Substitutions in a minibinder against the Mic1 domain of human Regulator of MON1-CCZ1 complex

This site on the Mic1 domain of human Regulator of MON1-CCZ1 complex posed a problem of mixed chemistry. Its helices presented aliphatic and aromatic side chains among charged and polar ones, so a binder had to cover greasy surface while leaving polar groups access to water or a partner. All structures and outcomes here were computed, and none was checked by experiment.

Target sequence: KKEMPHKFVIAVLMEYIRSLNQFQIAVQHYLHELVIKTLVQHNLFYMLHQFLQYHVLSDSKPLACLLLSLESFYPPAHQLSLDMLKRLSTANDEIVEVLLSKHQVLAALRFIRGIGGHDNISARKFLDAAKQTEDNMLFYTIFRFFEQRNQRLRGSPNFTPGEHCEE

Starting binder, 69 residues: SSSDDDDEDIADAREFLSLLKQLASASSDDDEDEVERILEKAVKKIVKIIKRKGGNLRAFAALLRKAQQ

The predicted pose of the binder on its target:
Amino acid sequence: KKEMPHKFVIAVLMEYIRSLNQFQIAVQHYLHELVIKTLVQHNLFYMLHQFLQYHVLSDSKPLACLLLSLESFYPPAHQLSLDMLKRLSTANDEIVEVLLSKHQVLAALRFIRGIGGHDNISARKFLDAAKQTEDNMLFYTIFRFFEQRNQRLRGSPNFTPGEHCEE
Amino acid sequence: SSSDDDDEDIADAREFLSLLKQLASASSDDDEDEVERILEKAVKKIVKIIKRKGGNLRAFAALLRKAQQ
């Protein structure tokens, strides 16, 4: 509400976080959330971007989700969130969900090709998202990808009829 | 060891950290007047401690590290 007090609190918080990092003491999550909420509340998105770019704030799925909610105010927050999720290495499902929810179906496809081991990825979620775009060429592209995947799995030495039973 | 000012600084720093946790937990059920009161109280604590540290933000950050326990 008062701009001066919030800027002062942010400066104190960042110096405190820097000190914790210098002494290799874990930064408690509430500190990161408070910094982000305060920066957003005062439209300090350049500063937020710098803090995220230099990895001052710890990566987490809750922070990535918060960043996604900021996209309407600060479009680069979308990519910053995806980059954070990628660094977590345990957030692949979240990345796919985010990309599909934004109708970025080809980007989601490129992502799952890049991570390998995409045999467990739901074709239905992709096809539904592609159908929502009303782009028939996109839908066909997605359909062909998962059709070819199914053909490879059927021919695999590890293929079991019950597991991939004609899905 | 006999410094009452150091003990007061630690107590003030702990109160400041408690106020930060209150601010961080404020969410969709915010009472804006209550959040503002907490922020003003936190700022008063910062100003009090930093004046004792001669405006040294790094000394204040070190104090916060001690107090977080």

Each variant was made from the running best. Target residues are labelled as such, and all others belong to the binder.

1. Arg58→Lys left the ranking about level. In helix 3, arginine had formed a salt bridge with target Glu15 while lying near the like charge of target Arg18. Lysine only grazed that glutamate, but a new salt bridge between Glu36 and target Lys2 may have compensated. The starting design remained the running best.

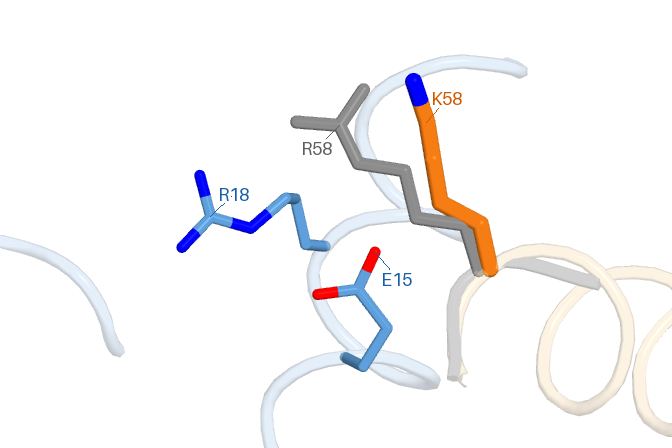
Arg58→Lys beside target Glu15 and Arg18, with the old side chain gray, the new one orange and target residues blue. Here and below, any dashes link polar atoms that lie close in one sampled model; the text counts only contacts that most of the models share.

2. Leu64→Arg ranked far worse. The helix 3 leucine had rested against target Tyr16, and with arginine the binder could not be placed reliably. A charge was probably costly where a nonpolar side chain had covered the ring.

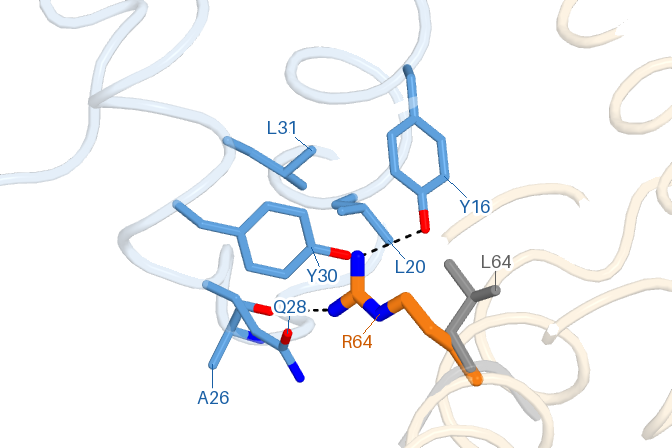
Leu64→Arg near target Tyr16, Leu20 and Tyr30, with the old binder laid onto the new pose.

3. Arg65→Val was computed to be roughly neutral and was not kept. From helix 3, arginine had hydrogen-bonded to target Ser19 and lain along target Leu20, Phe23 and Ile25. Valine met target Tyr16, Ser19 and Leu20, suggesting that nonpolar contact could serve here without a charge.

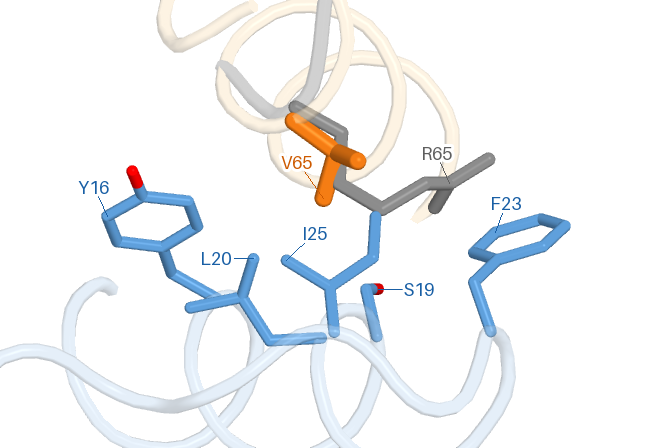
Arg65→Val with target Tyr16, Ser19, Leu20, Phe23 and Ile25.

4. With Leu20→Trp, Glu36→Asp and Gln68→Tyr together, predicted binding was far weaker. Leu20 in helix 1 had touched target Leu13 and Leu34, Gln68 in helix 3 had hydrogen-bonded to target Tyr16, and Glu36 in helix 2 had lacked a steady partner. No dependable pose emerged. Tryptophan may have been too bulky, but its effect was not isolated.

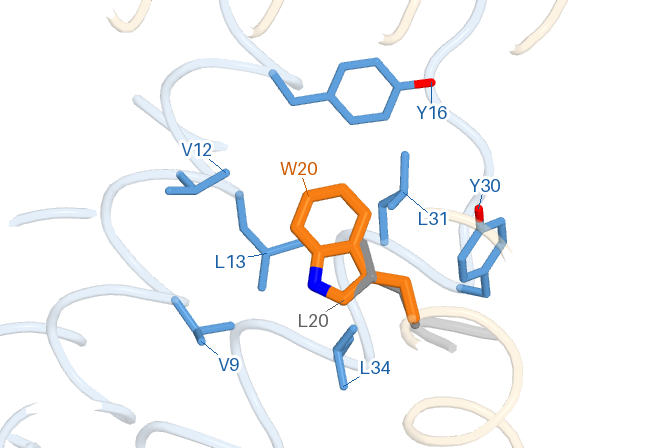
Leu20→Trp among target Leu13, Tyr16, Tyr30 and Leu34.

5. Ala61→Lys was expected to hurt badly. This helix 3 alanine had sat against target Glu15. Although lysine offered an opposite charge, the binder's placement became uncertain, perhaps because the long side chain lacked room.

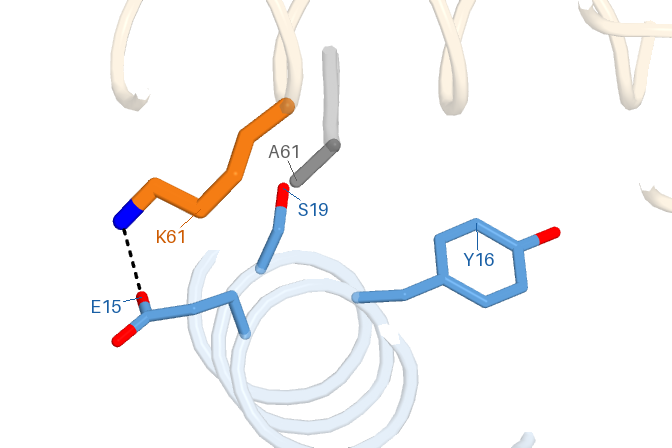
Ala61→Lys beside target Glu15, Tyr16 and Ser19.

6. Arg65→Ser probably ranked worse. Serine kept a hydrogen bond to target Ser19 and contact with target Phe23, and it bonded to the backbone of target Leu20. It gave up packing against target Leu20 and Ile25. Given the tolerance for valine, the likely cost was reduced nonpolar coverage.

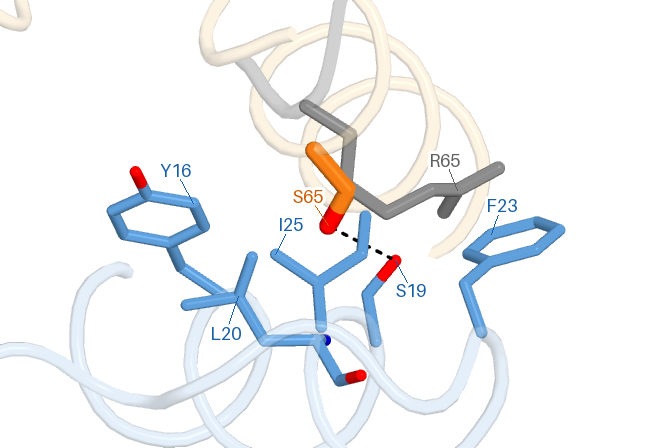
Arg65→Ser with target Ser19, Leu20, Phe23 and Ile25.

7. Val47→Pro ranked better and became the running best. Valine, in the loop after helix 2, had only brushed target Phe8, and proline made no lasting target contact. Elsewhere, Ala61 gained contact with target Tyr16, while the Ala24 backbone lost its hydrogen bond to target Lys37. These contacts did not clearly explain the gain, though proline may have steadied the loop.

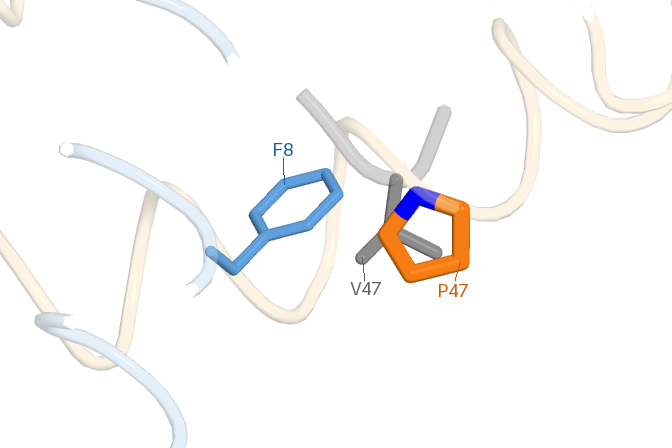
Val47→Pro near target Phe8.

8. Leu57→Pro was computed to be strongly unfavorable. Leucine had covered target Ala11, Val12 and Glu15, whereas proline scarcely reached the glutamate. Lacking a backbone amide hydrogen, proline may also have disturbed helix 3. New salt bridges from Glu36 and Glu40 to target Lys2 did not rescue the variant.

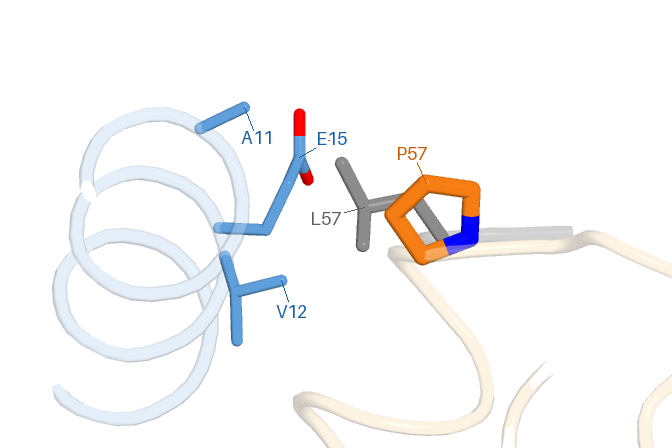
Leu57→Pro facing target Ala11, Val12 and Glu15.

9. The variant carrying Phe16→Leu, Val43→Thr and Ile46→Met was predicted to bind more weakly. Position 16 in helix 1 lost contact with target Val12, and position 43 in helix 2 loosened against target Pro5. In the loop, methionine retained target Phe8 and added target Val9. Thinner hydrophobic packing at the first two positions was a plausible cause, though no single substitution could be blamed.

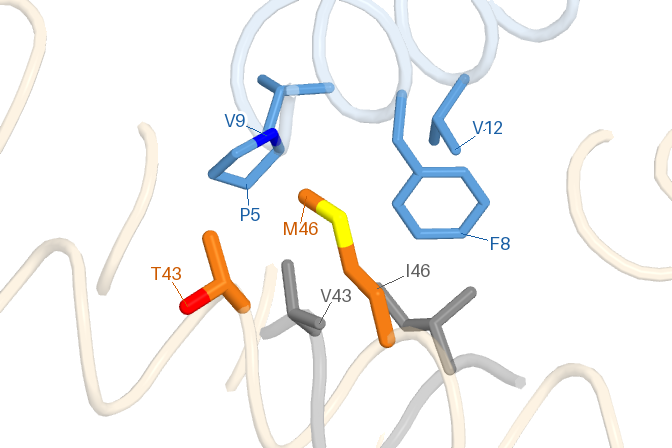
Ile46→Met and Val43→Thr with target Pro5, Phe8, Val9 and Val12.

10. Val43→Leu made little difference to the ranking and was not carried forward. Leucine kept the contact with target Pro5 and extended to target Phe8, but Ala24 parted from target Tyr30. Packing seemed to have been redistributed with no net benefit.

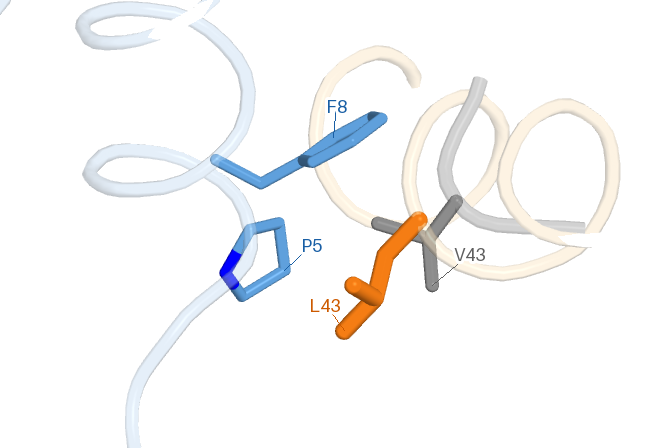
Val43→Leu beside target Pro5 and Phe8.

11. Leu20→Phe strengthened predicted binding and joined Pro47 in the running best. The ring preserved leucine's contacts with target Leu13 and Leu34 and added target Val12 and Tyr16. Phe16 and Val43 also reached target Phe8, and Glu36 hydrogen-bonded to target Gln41. Phenylalanine apparently filled the hydrophobic space between the target helices more completely.

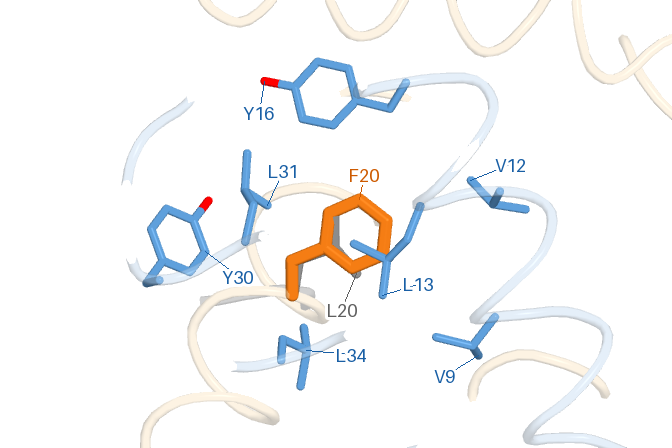
Leu20→Phe among target Val12, Leu13, Tyr16 and Leu34.

12. Phe60→Ile was expected to hurt. The helix 3 ring had leaned on target Val12, while isoleucine found no consistent partner. Phe16 and Phe20 lost that valine too, suggesting that the aromatic side chains supported one another in a way that a shorter, branched residue could not.

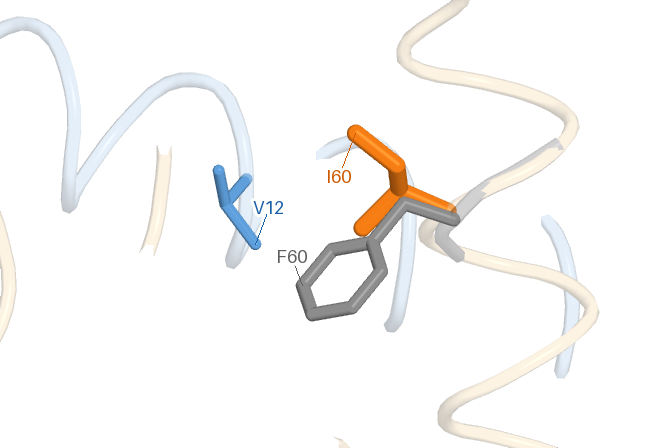
Phe60→Ile near target Val12.

13. Glu8→Gln left predicted binding essentially unchanged, and the running best stood. Neither side chain made steady target contact from this part of helix 1, so its charge seemed to matter little. Elsewhere, Glu36 and Glu40 formed salt bridges with target Lys2, and Phe20 lost target Leu34.

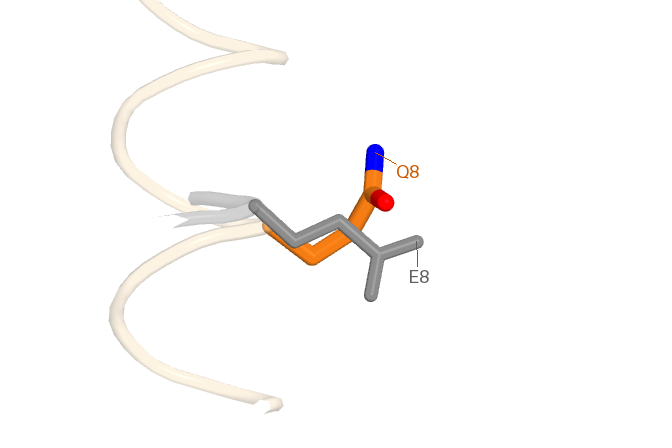
Glu8→Gln, with no target residue close enough to be drawn.

14. Arg14→Lys, Val35→Asn and Glu36→Ile together ranked far worse. Position 14 in helix 1 had no steady target contact either way. In helix 2, Val35 had packed against target Gln41, and Glu36 had hydrogen-bonded to target Gln41 and His42. Their replacements hardly met the target, and Phe16 lost target Phe8 and Val12. The helix 2 changes were the likelier cause, but neither was tested alone.

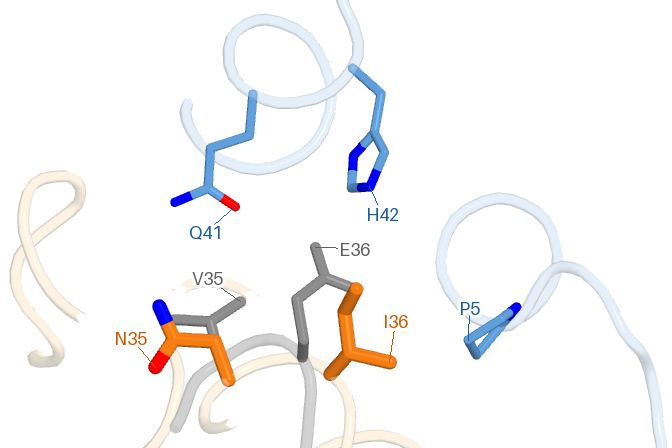
Glu36→Ile and Val35→Asn with target Pro5, Gln41 and His42.

15. Combining Pro47→Met, Leu64→His and Arg65→Asn was computed to be highly unfavorable. Leu64 had covered target Tyr16, and Arg65 had spanned target Ser19, Leu20, Phe23 and Ile25. The new pose was too uncertain for contacts to be read. A polar residue at position 64 echoed variant 2, although removing the loop proline or shortening residue 65 could also have contributed.

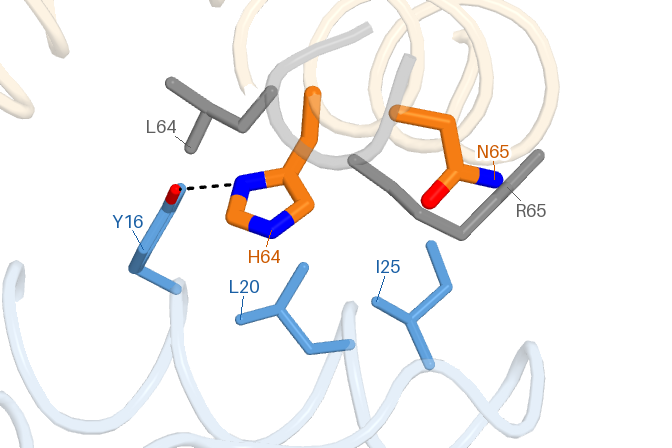
Arg65→Asn and Leu64→His near target Tyr16, Leu20 and Ile25, with the old binder laid onto the new pose.

16. Predicted binding was weaker with Ile50→Leu. The loop isoleucine had pressed against target Phe8, which leucine merely skimmed. Phe16 lost the same ring, and Glu36 lost its hydrogen bonds to target Gln41 and His42. Since the two side chains are isomers, the position of the branch probably mattered.

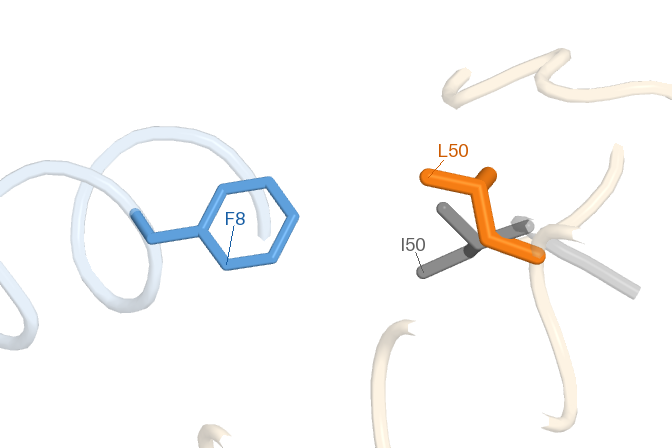
Ile50→Leu beside target Phe8.

17. With Ser27→Tyr, Ser28→Asp and Val43→His, the binder was predicted to bind more tightly and became the running best. Both helix 1 serines had only grazed target Lys37. Tyrosine lay across target Leu34, Lys37 and Thr38, hydrogen-bonding to that threonine's side chain and backbone. Histidine kept valine's contacts with target Pro5 and Phe8 and bonded to the backbone of target Glu3. These additions may have outweighed placing Asp28 near the like charge of target Glu33, but their shares were not separated.

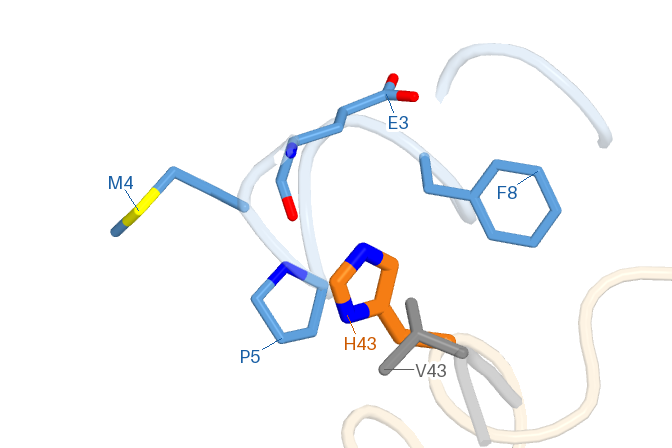
Val43→His with target Glu3, Met4, Pro5 and Phe8.

18. Gln68→Glu ranked about the same and was not retained. Glutamine by then made only marginal contact with target Tyr16, and glutamate was similarly loose against target Tyr16 and Gln28. The added charge probably remained exposed to water.

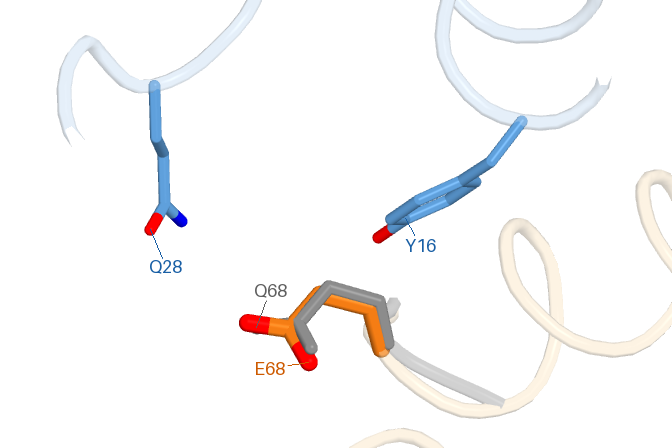
Gln68→Glu near target Tyr16 and Gln28.

The overall best was variant 17, carrying Leu20→Phe, Ser27→Tyr, Ser28→Asp, Val43→His and Val47→Pro. It ranked far better than the start, and its interface was predicted with confidence.

Final binder: SSSDDDDEDIADAREFLSLFKQLASAYDDDDEDEVERILEKAHKKIPKIIKRKGGNLRAFAALLRKAQQ

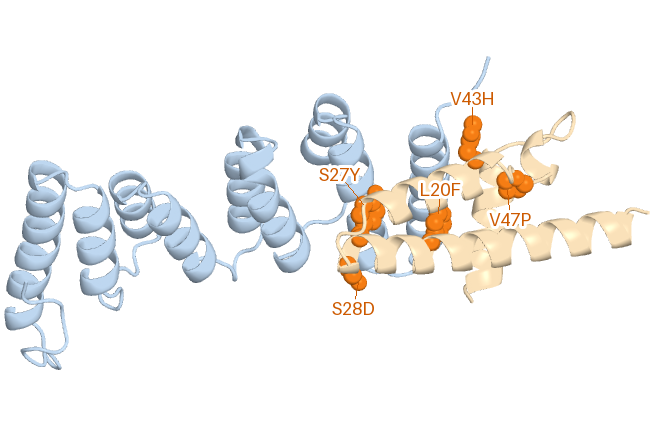
The whole final complex, with the target pale blue, the binder pale orange and side chains that differ from the start as orange spheres.

The predictions favored a closely fitted hydrophobic center: phenylalanine at binder position 20 against target Leu13, Tyr16 and Leu34, with Phe60, Leu57 and probably Phe16 around target Val12. They also favored Ile50 on target Phe8, Leu64 on target Tyr16, a small residue at 61 and proline in the loop at 47.

At the rim, they favored side chains that could pack or hydrogen-bond: Tyr27 at target Thr38, His43 at target Glu3 and Pro5, and Glu36 at target Gln41 and His42, all on evidence from combined substitutions. Position 65 accepted arginine or valine, and positions 8, 58 and 68 tolerated conservative changes. The predictions argued against long charged residues at 61 or 64, proline at 57, and treating hydrophobic side chains as interchangeable at 50 or 60.